A phenylalanine on one of the target's helices marks this binding site, which also offers a methionine, several aliphatic side chains, lysines and glutamates. The target is a tail assembly chaperone from Ktedonobacteraceae, and the binder is a 119-residue nanobody (VHH). Nothing here is measured: structures and outcomes alike are computed predictions.

Target sequence: MSEQFLFDDFFVAQDASDEGELIEVEINDRLVPVYIKRGLSFEDKAAAKAVGVKQRVKPNGEVEIVSMDEAAFAVELLYRCIVSWPFVYSSGRKVPVSRENIRLMLSEGAEAVAQVLLQRINKKREAKQPFTTPSE

Starting nanobody: EVQLVESGGGVVQPGGSLRLSCAASGSTDSILFMAWYRQAPGKQRELVALIDVFGDTISADSVKGRFTISRVNAKDTVYLQMNSLRPEDTALYYCYMRQFRWGGGIDYWGQGTLVTVSS

Computed backbone of the complex, before any changes:
């Protein structure tokens, strides 16, 4: 029974061969090609929420959102979503995708990437692209 | 810069149903979550249901199994389907949206829509 469940139908691919989905983000009047995961795992979503959203249960049993840390949420989300980015040091060495490097991004660039990711997660369609892939 | 407009409130008998709707307009990019809150006379405003950016939902225990929050992504619209309504559900229902900003998010509230459940 468990052998009938294909890995690719239930898991995020971990093999290095999947480069992800290309997005182009405008930063400083340049289009920056960023590759993102095709889907987020259960753990990815939970990790982003754990750092960014705090809840409590009131004495009457009701749930309350206590605080939001949008930067922490966005850093974790970017870290979990980004497969690759094109940034290099002056030496030509690739800048690794890490939480530390995401925090060091200029705020305009970090916000631009985060906004594109949030928009895709919300599954909003820009009015300019209503017919890009009607079959899928 | 975002406006939230609720609709769908009204008077209904116990056991009845209503669907609340909240349309967001303006600069509605980067929504972190949308929610319904309610406030009965003399009580604090309380969370009823929330839908986050991933589509995951949280509901107050008092409404679980009776109320369902949903979202239409293309229209920036959130709904609250309220079934099996009780007199204690009588309240002013507010739409809420948290918008992402790197330096701290922005809270938006609607004006509220009244739900009255009377026998």
């Amino acid at each position: 029974m468990s052998e009938q469940f294909l890995f690719d139908d239930f898991f995020v691919a971990q093999d290095a061969s999947d480069e992800g989905e290309l997005i182009e983000v405008e930063i400083n009047d340049r289009l920056v090609p960023v590759y993102i995961k095709r889907g987020l795992s259960f753990e990815d979503k939970a990790a982003a929420k754990a750092v960014g959203v705090k809840q409590r249960v009131k004495p009457n049993g009701e749930v309350e959102i206590v605080s939001m840390d949008e930067a922490a949420f966005a850093v974790e989300l970017l870290y979990r979503c980004i497969v690759s980015w094109p940034f290099v040091y002056s030496s030509g060495r690739k800048v690794p995708v890490s939480r530390e490097n995401i925090r060091l991004m200029l705020s305009e660039g970090a916000e631009a990437v985060a906004q594109v990711l949030l928009q895709r997660i919300n599954k909003k369609r820009e009015a300019k692209q209503p017919f890009t892939t009607p079959s899928e | 810069e975002v406006q939230l407009v609720e609709s769908g409130g009204g008077v209904v008998q116990p056991g009845g149903s209503l669907r609340l709707s909240c349309a967001a307009s303006g600069s509605t990019d980067s929504i972190l979550f949308m929610a319904w809150y309610r406030q009965a006379p003399g009580k604090q405003r309380e969370l009823v249901a929330l839908i986050d950016v991933f589509g995951d939902t949280i509901s107050a225990d008092s409404v679980k199994g009776r109320f369902t929050i949903s979202r239409v992504n293309a229209k920036d619209t959130v709904y609250l389907q309220m079934n099996s309504l009780r007199p204690e559900d009588t309240a002013l229902y507010y739409c809420y949206m948290r918008q992402f900003r790197w330096g701290g998010g922005i809270d938006y509230w609607g004006q509220g829509t009244l739900v009255t459940v009377s026998s």

Numbering runs sequentially along each chain and follows no antibody scheme. In the starting model that phenylalanine, target Phe73, meets binder Leu32 of CDR1 and Phe54 of CDR2. Binder Asp52 and Asp56 pair with target Lys49. In CDR3, Arg98 and the backbone of Gly105 engage target Glu70, while Phe100 and Trp102 lie against the target's helices. Each mutant is made from, and compared with, the best design so far, called the parent.

Val53Trp, in CDR2, is predicted to give a worse binder. The valine rests against target Leu118, and the tryptophan extends to Phe73, Leu77 and Ile121 as well. Elsewhere, binder Trp102 gains target Ser107, but binder Ile58 and Arg98 lose target Val63 and Met68, respectively. Making room for the indole may shift the nanobody at the expense of those contacts. The parent stays.

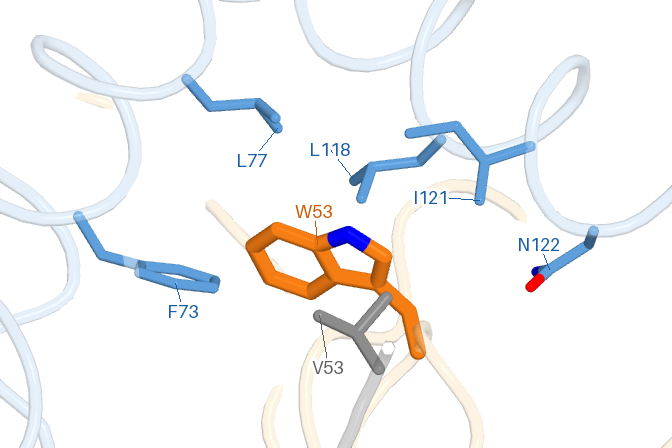
Val53Trp, with the old side chain in gray, the new one in orange, and target Phe73, Leu77, Leu118, Ile121 and Asn122 in blue. Throughout, dashed lines are the polar contacts of just the one model drawn; a bond that most other predictions lack is treated as absent in the text.

Following Ser30Ala/Gly104Thr, predicted binding is essentially unaltered. Before and after, position 30 in CDR1 only grazes target Gln115 and Leu118, and position 104 in CDR3 only grazes target Glu70. Binder Arg98 slips off target Met68 with no evident net cost. Neither substitution is kept.

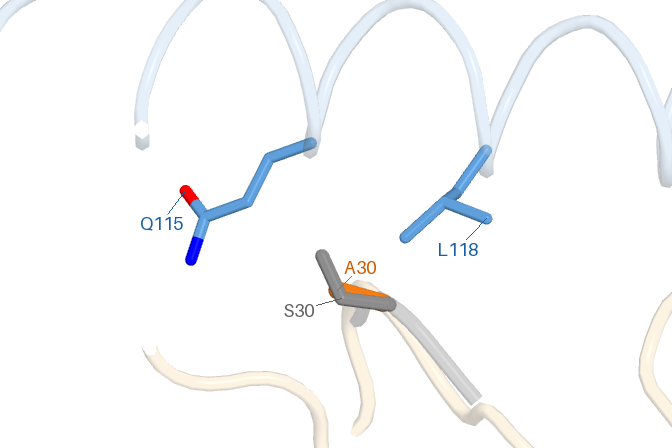
Ser30Ala beside target Gln115 and Leu118.

With Phe54Ala/Arg101Pro in the binder, expected binding is far poorer than the parent's. Binder Phe54 sits among target Leu40, Lys45, Lys49, Phe73, Leu77 and Ile121, whereas Arg101 in CDR3 is at the fringe of the interface. The mutant cannot be placed reliably on the target. Alanine would leave the pocket empty and proline could distort CDR3, so either may be responsible.

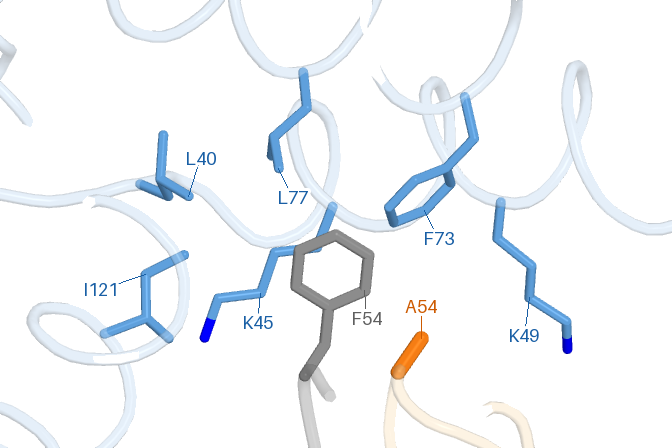
Phe54Ala among target Leu40, Lys45, Lys49, Phe73, Leu77 and Ile121.

Phe54Tyr/Arg98Asn is modelled as a far worse binder, again with no dependable bound structure. Tyrosine would bring a hydroxyl into largely nonpolar surroundings. Asparagine is shorter than arginine and uncharged, so it cannot reproduce the salt bridge to target Glu70. The two effects cannot be separated here.

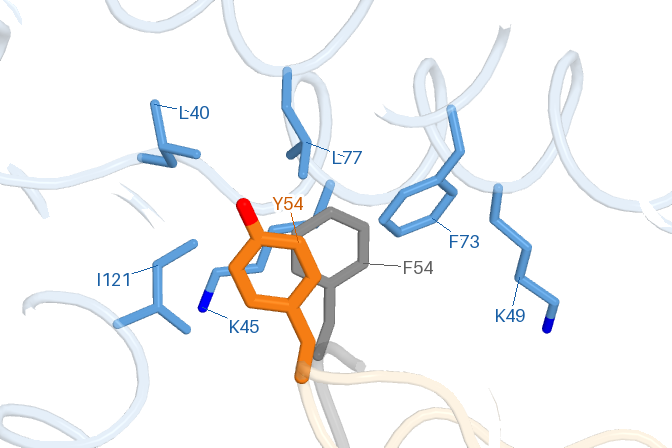
Phe54Tyr with target Leu40, Lys45, Lys49, Phe73, Leu77 and Ile121.

Following Ser30Thr/Phe33Met, both in CDR1, predicted binding is enhanced. Threonine settles against target Gln115 and Leu118, which serine only brushes, and methionine takes over the phenylalanine's contact with target Met68. The extra methyl group at position 30 plausibly fills a small gap, although the flexible methionine may also contribute. This mutant becomes the parent.

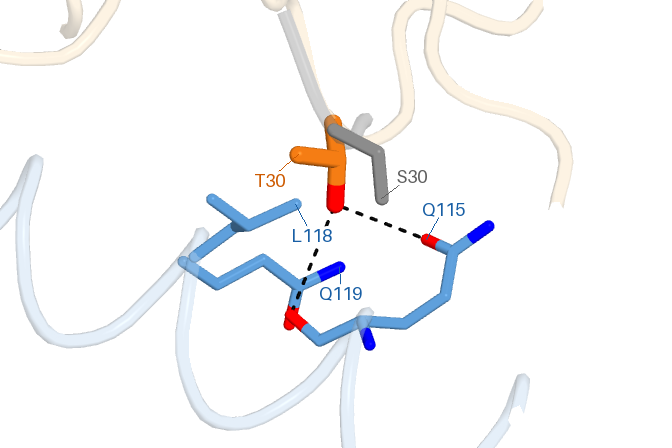
Ser30Thr next to target Gln115, Leu118 and Gln119.

Gly105Thr in the binder's CDR3 is expected to bind far more poorly than the parent. The glycine's backbone hydrogen bond to target Glu70 gives way to simple contact between the threonine and that glutamate. Binder Trp102 also loses target Ala114, though framework Asn73 gains a hydrogen bond to the backbone of target Asn122. A branched side chain probably disturbs the backbone geometry that suits the glutamate.

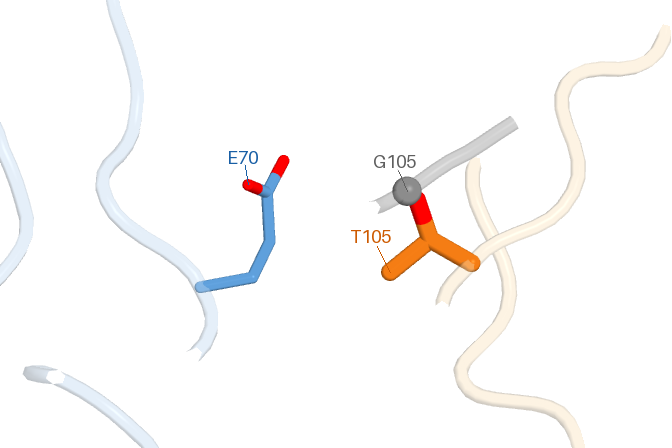
Gly105Thr beside target Glu70.

Gly55Glu/Arg98Ser is computed to be a worse binder. In CDR2, Glu55 forms a salt bridge with target Arg125, which the glycine hardly reaches. In CDR3, Ser98 reduces the salt bridge with target Glu70 to a hydrogen bond and gives up target Met68, while binder Phe100 moves from target Glu70 and Gln115 to Glu111. The disturbance in CDR3 may outweigh the new charge pair.

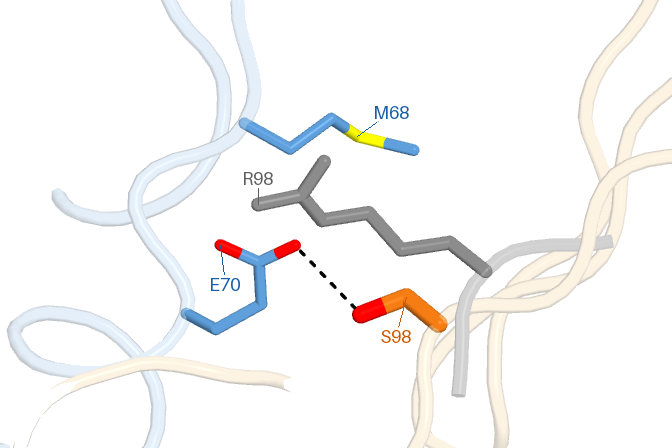
Arg98Ser with target Met68 and Glu70.

Following Gly105Tyr, predicted binding is sharply reduced. The parent's glycine hydrogen-bonds to target Glu70 through its backbone, but the mutant yields no trustworthy complex to compare. Since threonine also fares badly, the position seems to need glycine's small size or its backbone freedom.

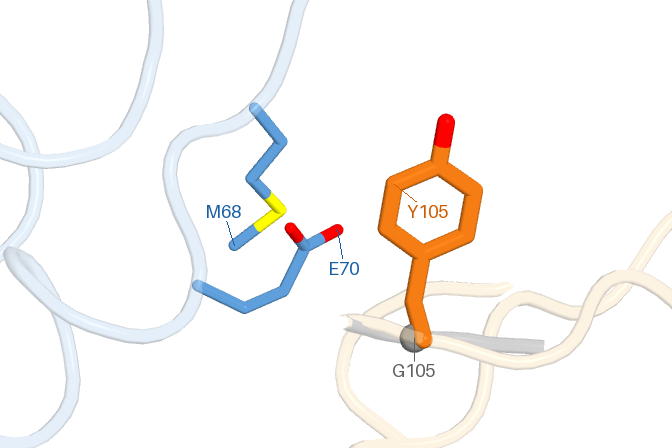
Gly105Tyr near target Met68 and Glu70.

With Asp29Leu/Val53Ile/Gly103Ser in the binder, expected binding is better than the parent's. Ile53 keeps target Leu118, adds Asn122 and makes a backbone hydrogen bond to Arg125. Leu29 in CDR1 has no lasting contact, where aspartate skims target Gln115, and Ser103 in CDR3 just reaches target Glu111. Binder Trp102 picks up target Ala71 and Leu78. Modest growth at position 53 may fit where tryptophan's bulk does not, but no substitution is isolated. All three are carried forward.

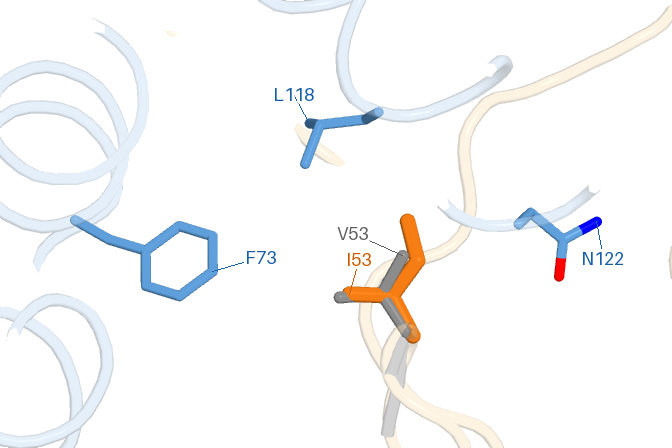
Val53Ile with target Phe73, Leu118 and Asn122.

Phe54His is predicted to give a far worse binder, and its position on the target becomes uncertain. This time the effect belongs to position 54 alone. Histidine retains a flat ring but is smaller and more polar, which probably makes it a poor partner for target Leu40, Phe73, Leu77 and Ile121.

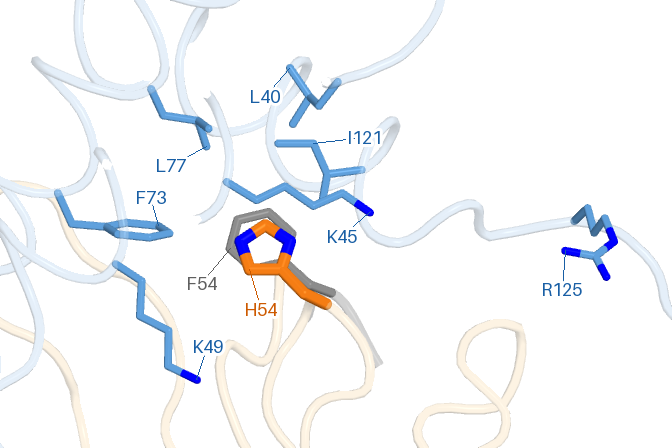
Phe54His among target Leu40, Lys45, Lys49, Phe73, Leu77, Ile121 and Arg125.

Following Phe54Leu/Gly55Ala, modelled binding is greatly reduced. Leucine holds target Lys45, Lys49 and Phe73 but falls short of Leu40, Leu77 and Ile121. Ala55 leans on target Arg125, and the hydrogen bond to target Asn122 passes from framework Arg71 to Asn73. An underfilled pocket is a reasonable explanation, although losing the adjacent glycine could also strain CDR2.

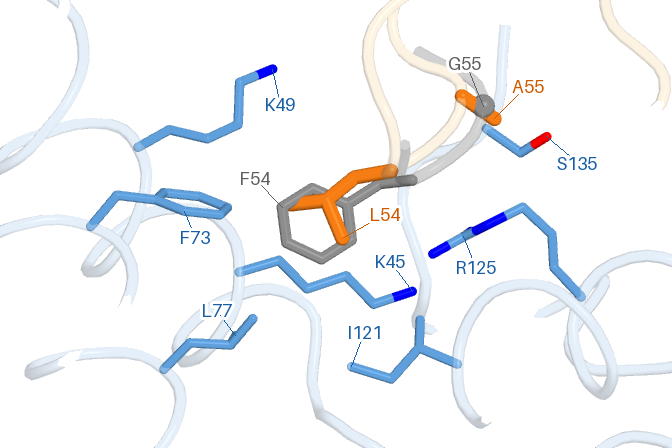
Phe54Leu/Gly55Ala with target residues including Lys45, Lys49, Phe73, Leu77, Ile121 and Arg125.

Trp102Val in the binder's CDR3 is expected to bind better than the parent. Tryptophan spreads over target Ala71, Ala74, Val75, Leu78, Ala110, Glu111 and Ala114. Valine gives up most of that surface, keeps the contact and backbone hydrogen bond with Glu111, and adds a backbone-to-backbone hydrogen bond with Ala71. In CDR1, Leu29 and Thr30 gain interactions with target Gln115. The smaller side chain may let the loop's main chain sit closer to the helix. This mutant is the new parent.

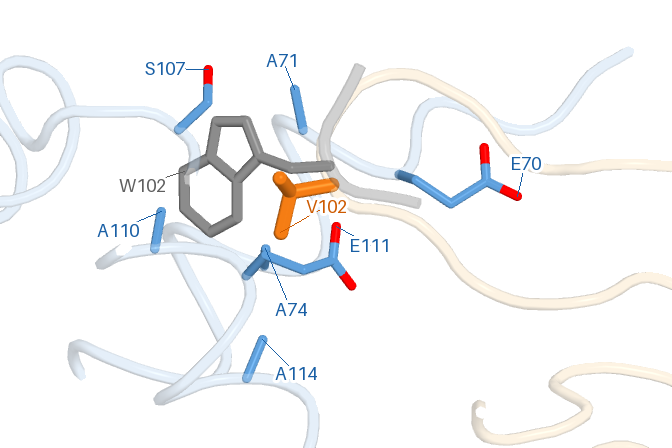
Trp102Val among target Glu70, Ala71, Ala74, Ser107, Ala110, Glu111 and Ala114.

Phe54Trp/Asp56Phe/Val102Asn is modelled as a worse binder. Trp54 reaches target Leu40 and Leu77 but leaves Lys49 and Ile121. Phe56 lies against target Lys49 without the aspartate's salt bridge, while Asn102 preserves the valine's contacts, including its backbone hydrogen bonds. The altered pocket fit and the lost charge pair are therefore the likelier causes.

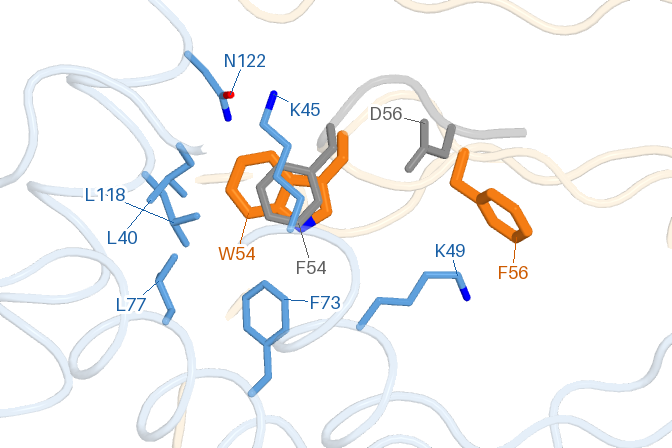
Phe54Trp/Asp56Phe with target Leu40, Lys45, Lys49, Phe73, Leu77, Leu118 and Asn122.

Following Phe54Gln, predicted binding falls steeply. Glutamine retains only target Lys45, losing Lys49, Phe73 and Ile121. CDR1 shifts too: Leu29 moves from target Gln115 to Gln119 and Asn122, and Thr30 loses target Leu118 and its backbone hydrogen bond to Gln115. A flexible polar amide apparently cannot anchor CDR2 as the phenyl ring does.

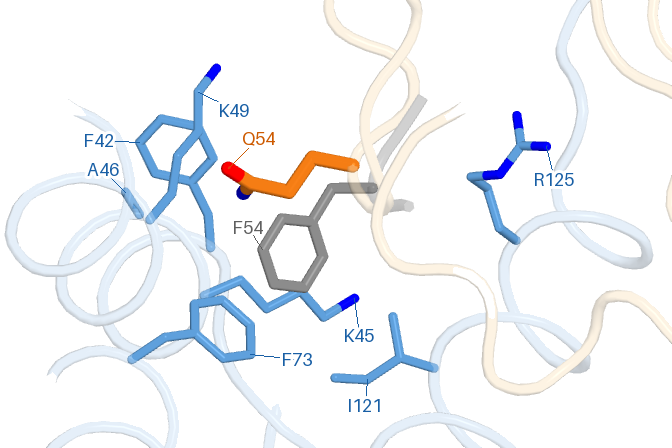
Phe54Gln among target Phe42, Lys45, Ala46, Lys49, Phe73, Ile121 and Arg125.

Leu50Tyr in the binder's CDR2 is expected to be on par with the parent. Leucine makes only glancing contact with target Ile65 in this parent, whereas tyrosine lies against both Ile65 and Gln55 on the target's strands and hydrogen-bonds to Gln55. The added contacts do not explain the lack of gain. Leucine is retained.

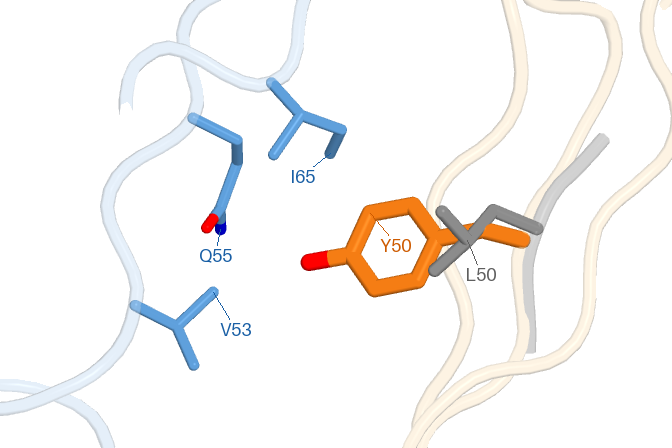
Leu50Tyr beside target Val53, Gln55 and Ile65.

Leu32Phe, in CDR1, is computed to be a better binder. The ring keeps the leucine's contacts with target Met68 and Phe73 and extends to the target's own Val53, although binder Phe100 loses target Ala114. The larger side chain probably covers this nonpolar patch between helix and strands more completely. The substitution joins the parent.

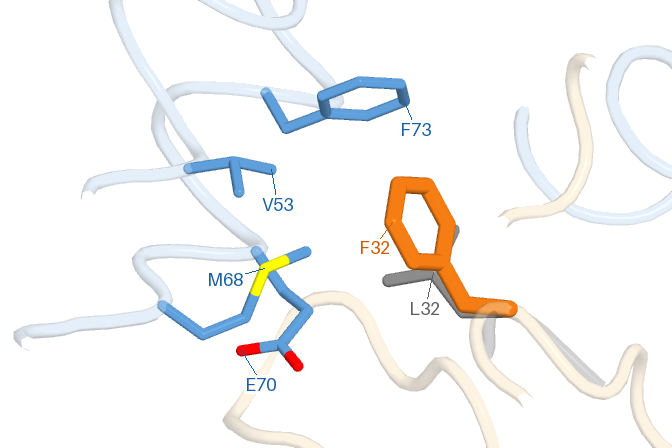
Leu32Phe with target Val53, Met68, Glu70 and Phe73.

Following Asp52Met/Phe54Val/Arg98Asn, modelled binding is much reduced. Met52 touches target Lys49 and Val53 but forfeits the salt bridge to the lysine. Val54 reaches only target Lys45, and Asn98 keeps target Met68 while offering Glu70 a hydrogen bond in place of a salt bridge. The vacated pocket and both lost charges could all contribute.

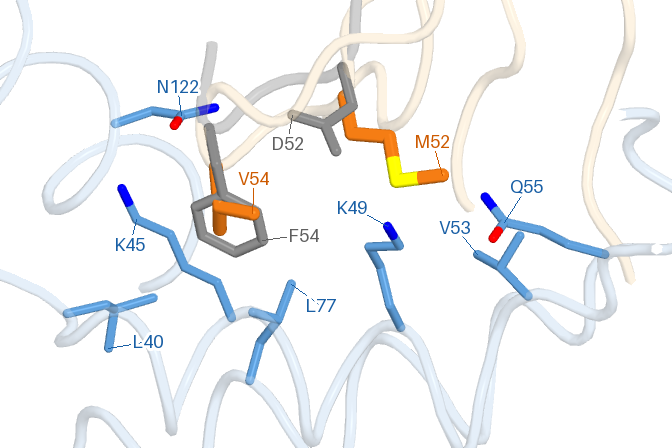
Asp52Met/Phe54Val with target Leu40, Lys45, Lys49, Val53, Gln55, Leu77 and Asn122.

With Asp56Glu in the binder, expected binding is about level with the parent's. Either acid forms the salt bridge from CDR2 to target Lys49, and the flexible lysine presumably accommodates the extra methylene. The parent keeps its aspartate.

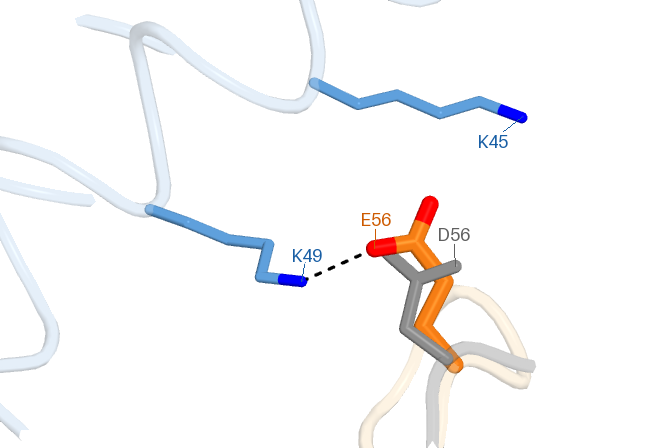
Asp56Glu beside target Lys45 and Lys49.

The best design overall carries Asp29Leu/Ser30Thr/Leu32Phe/Phe33Met/Val53Ile/Trp102Val/Gly103Ser. It is predicted to bind far better than the starting nanobody, and its interface is modelled with confidence.

Final sequence: EVQLVESGGGVVQPGGSLRLSCAASGSTLTIFMMAWYRQAPGKQRELVALIDIFGDTISADSVKGRFTISRVNAKDTVYLQMNSLRPEDTALYYCYMRQFRVSGGIDYWGQGTLVTVSS

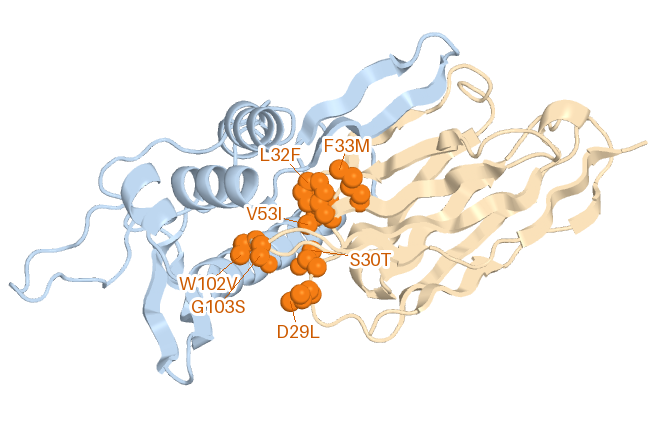
The whole final complex, with the target in pale blue, the binder in pale orange, and side chains that differ from the start as orange spheres.

Against this target, the predictions favor a closely fitted hydrophobic cluster around target Phe73. Its clearest requirement is phenylalanine at binder position 54, among target Lys45, Lys49, Phe73 and Ile121. Histidine or glutamine alone is very costly there, and every combination containing another replacement also falls behind. Phenylalanine is preferred to leucine at binder position 32, and binder Phe100, though never varied, completes the cluster. Near target Leu118, the favored designs carry the modest branched side chains of Thr30 and Ile53, each introduced alongside other substitutions.

Around that cluster, the predictions favor keeping acids at binder positions 52 and 56 facing target Lys49, with either aspartate or glutamate at 56, and arginine at binder position 98 facing target Glu70. These charges are only ever removed in combination, so their individual worth is less certain. CDR3 does best with glycine at 105 and with valine in place of tryptophan at 102, both making backbone hydrogen bonds to the target. The changes to avoid in the binder are a small or polar residue at 54, a side chain at 105, and tryptophan at 53 or 102, where touching more of the target comes with weaker predicted binding.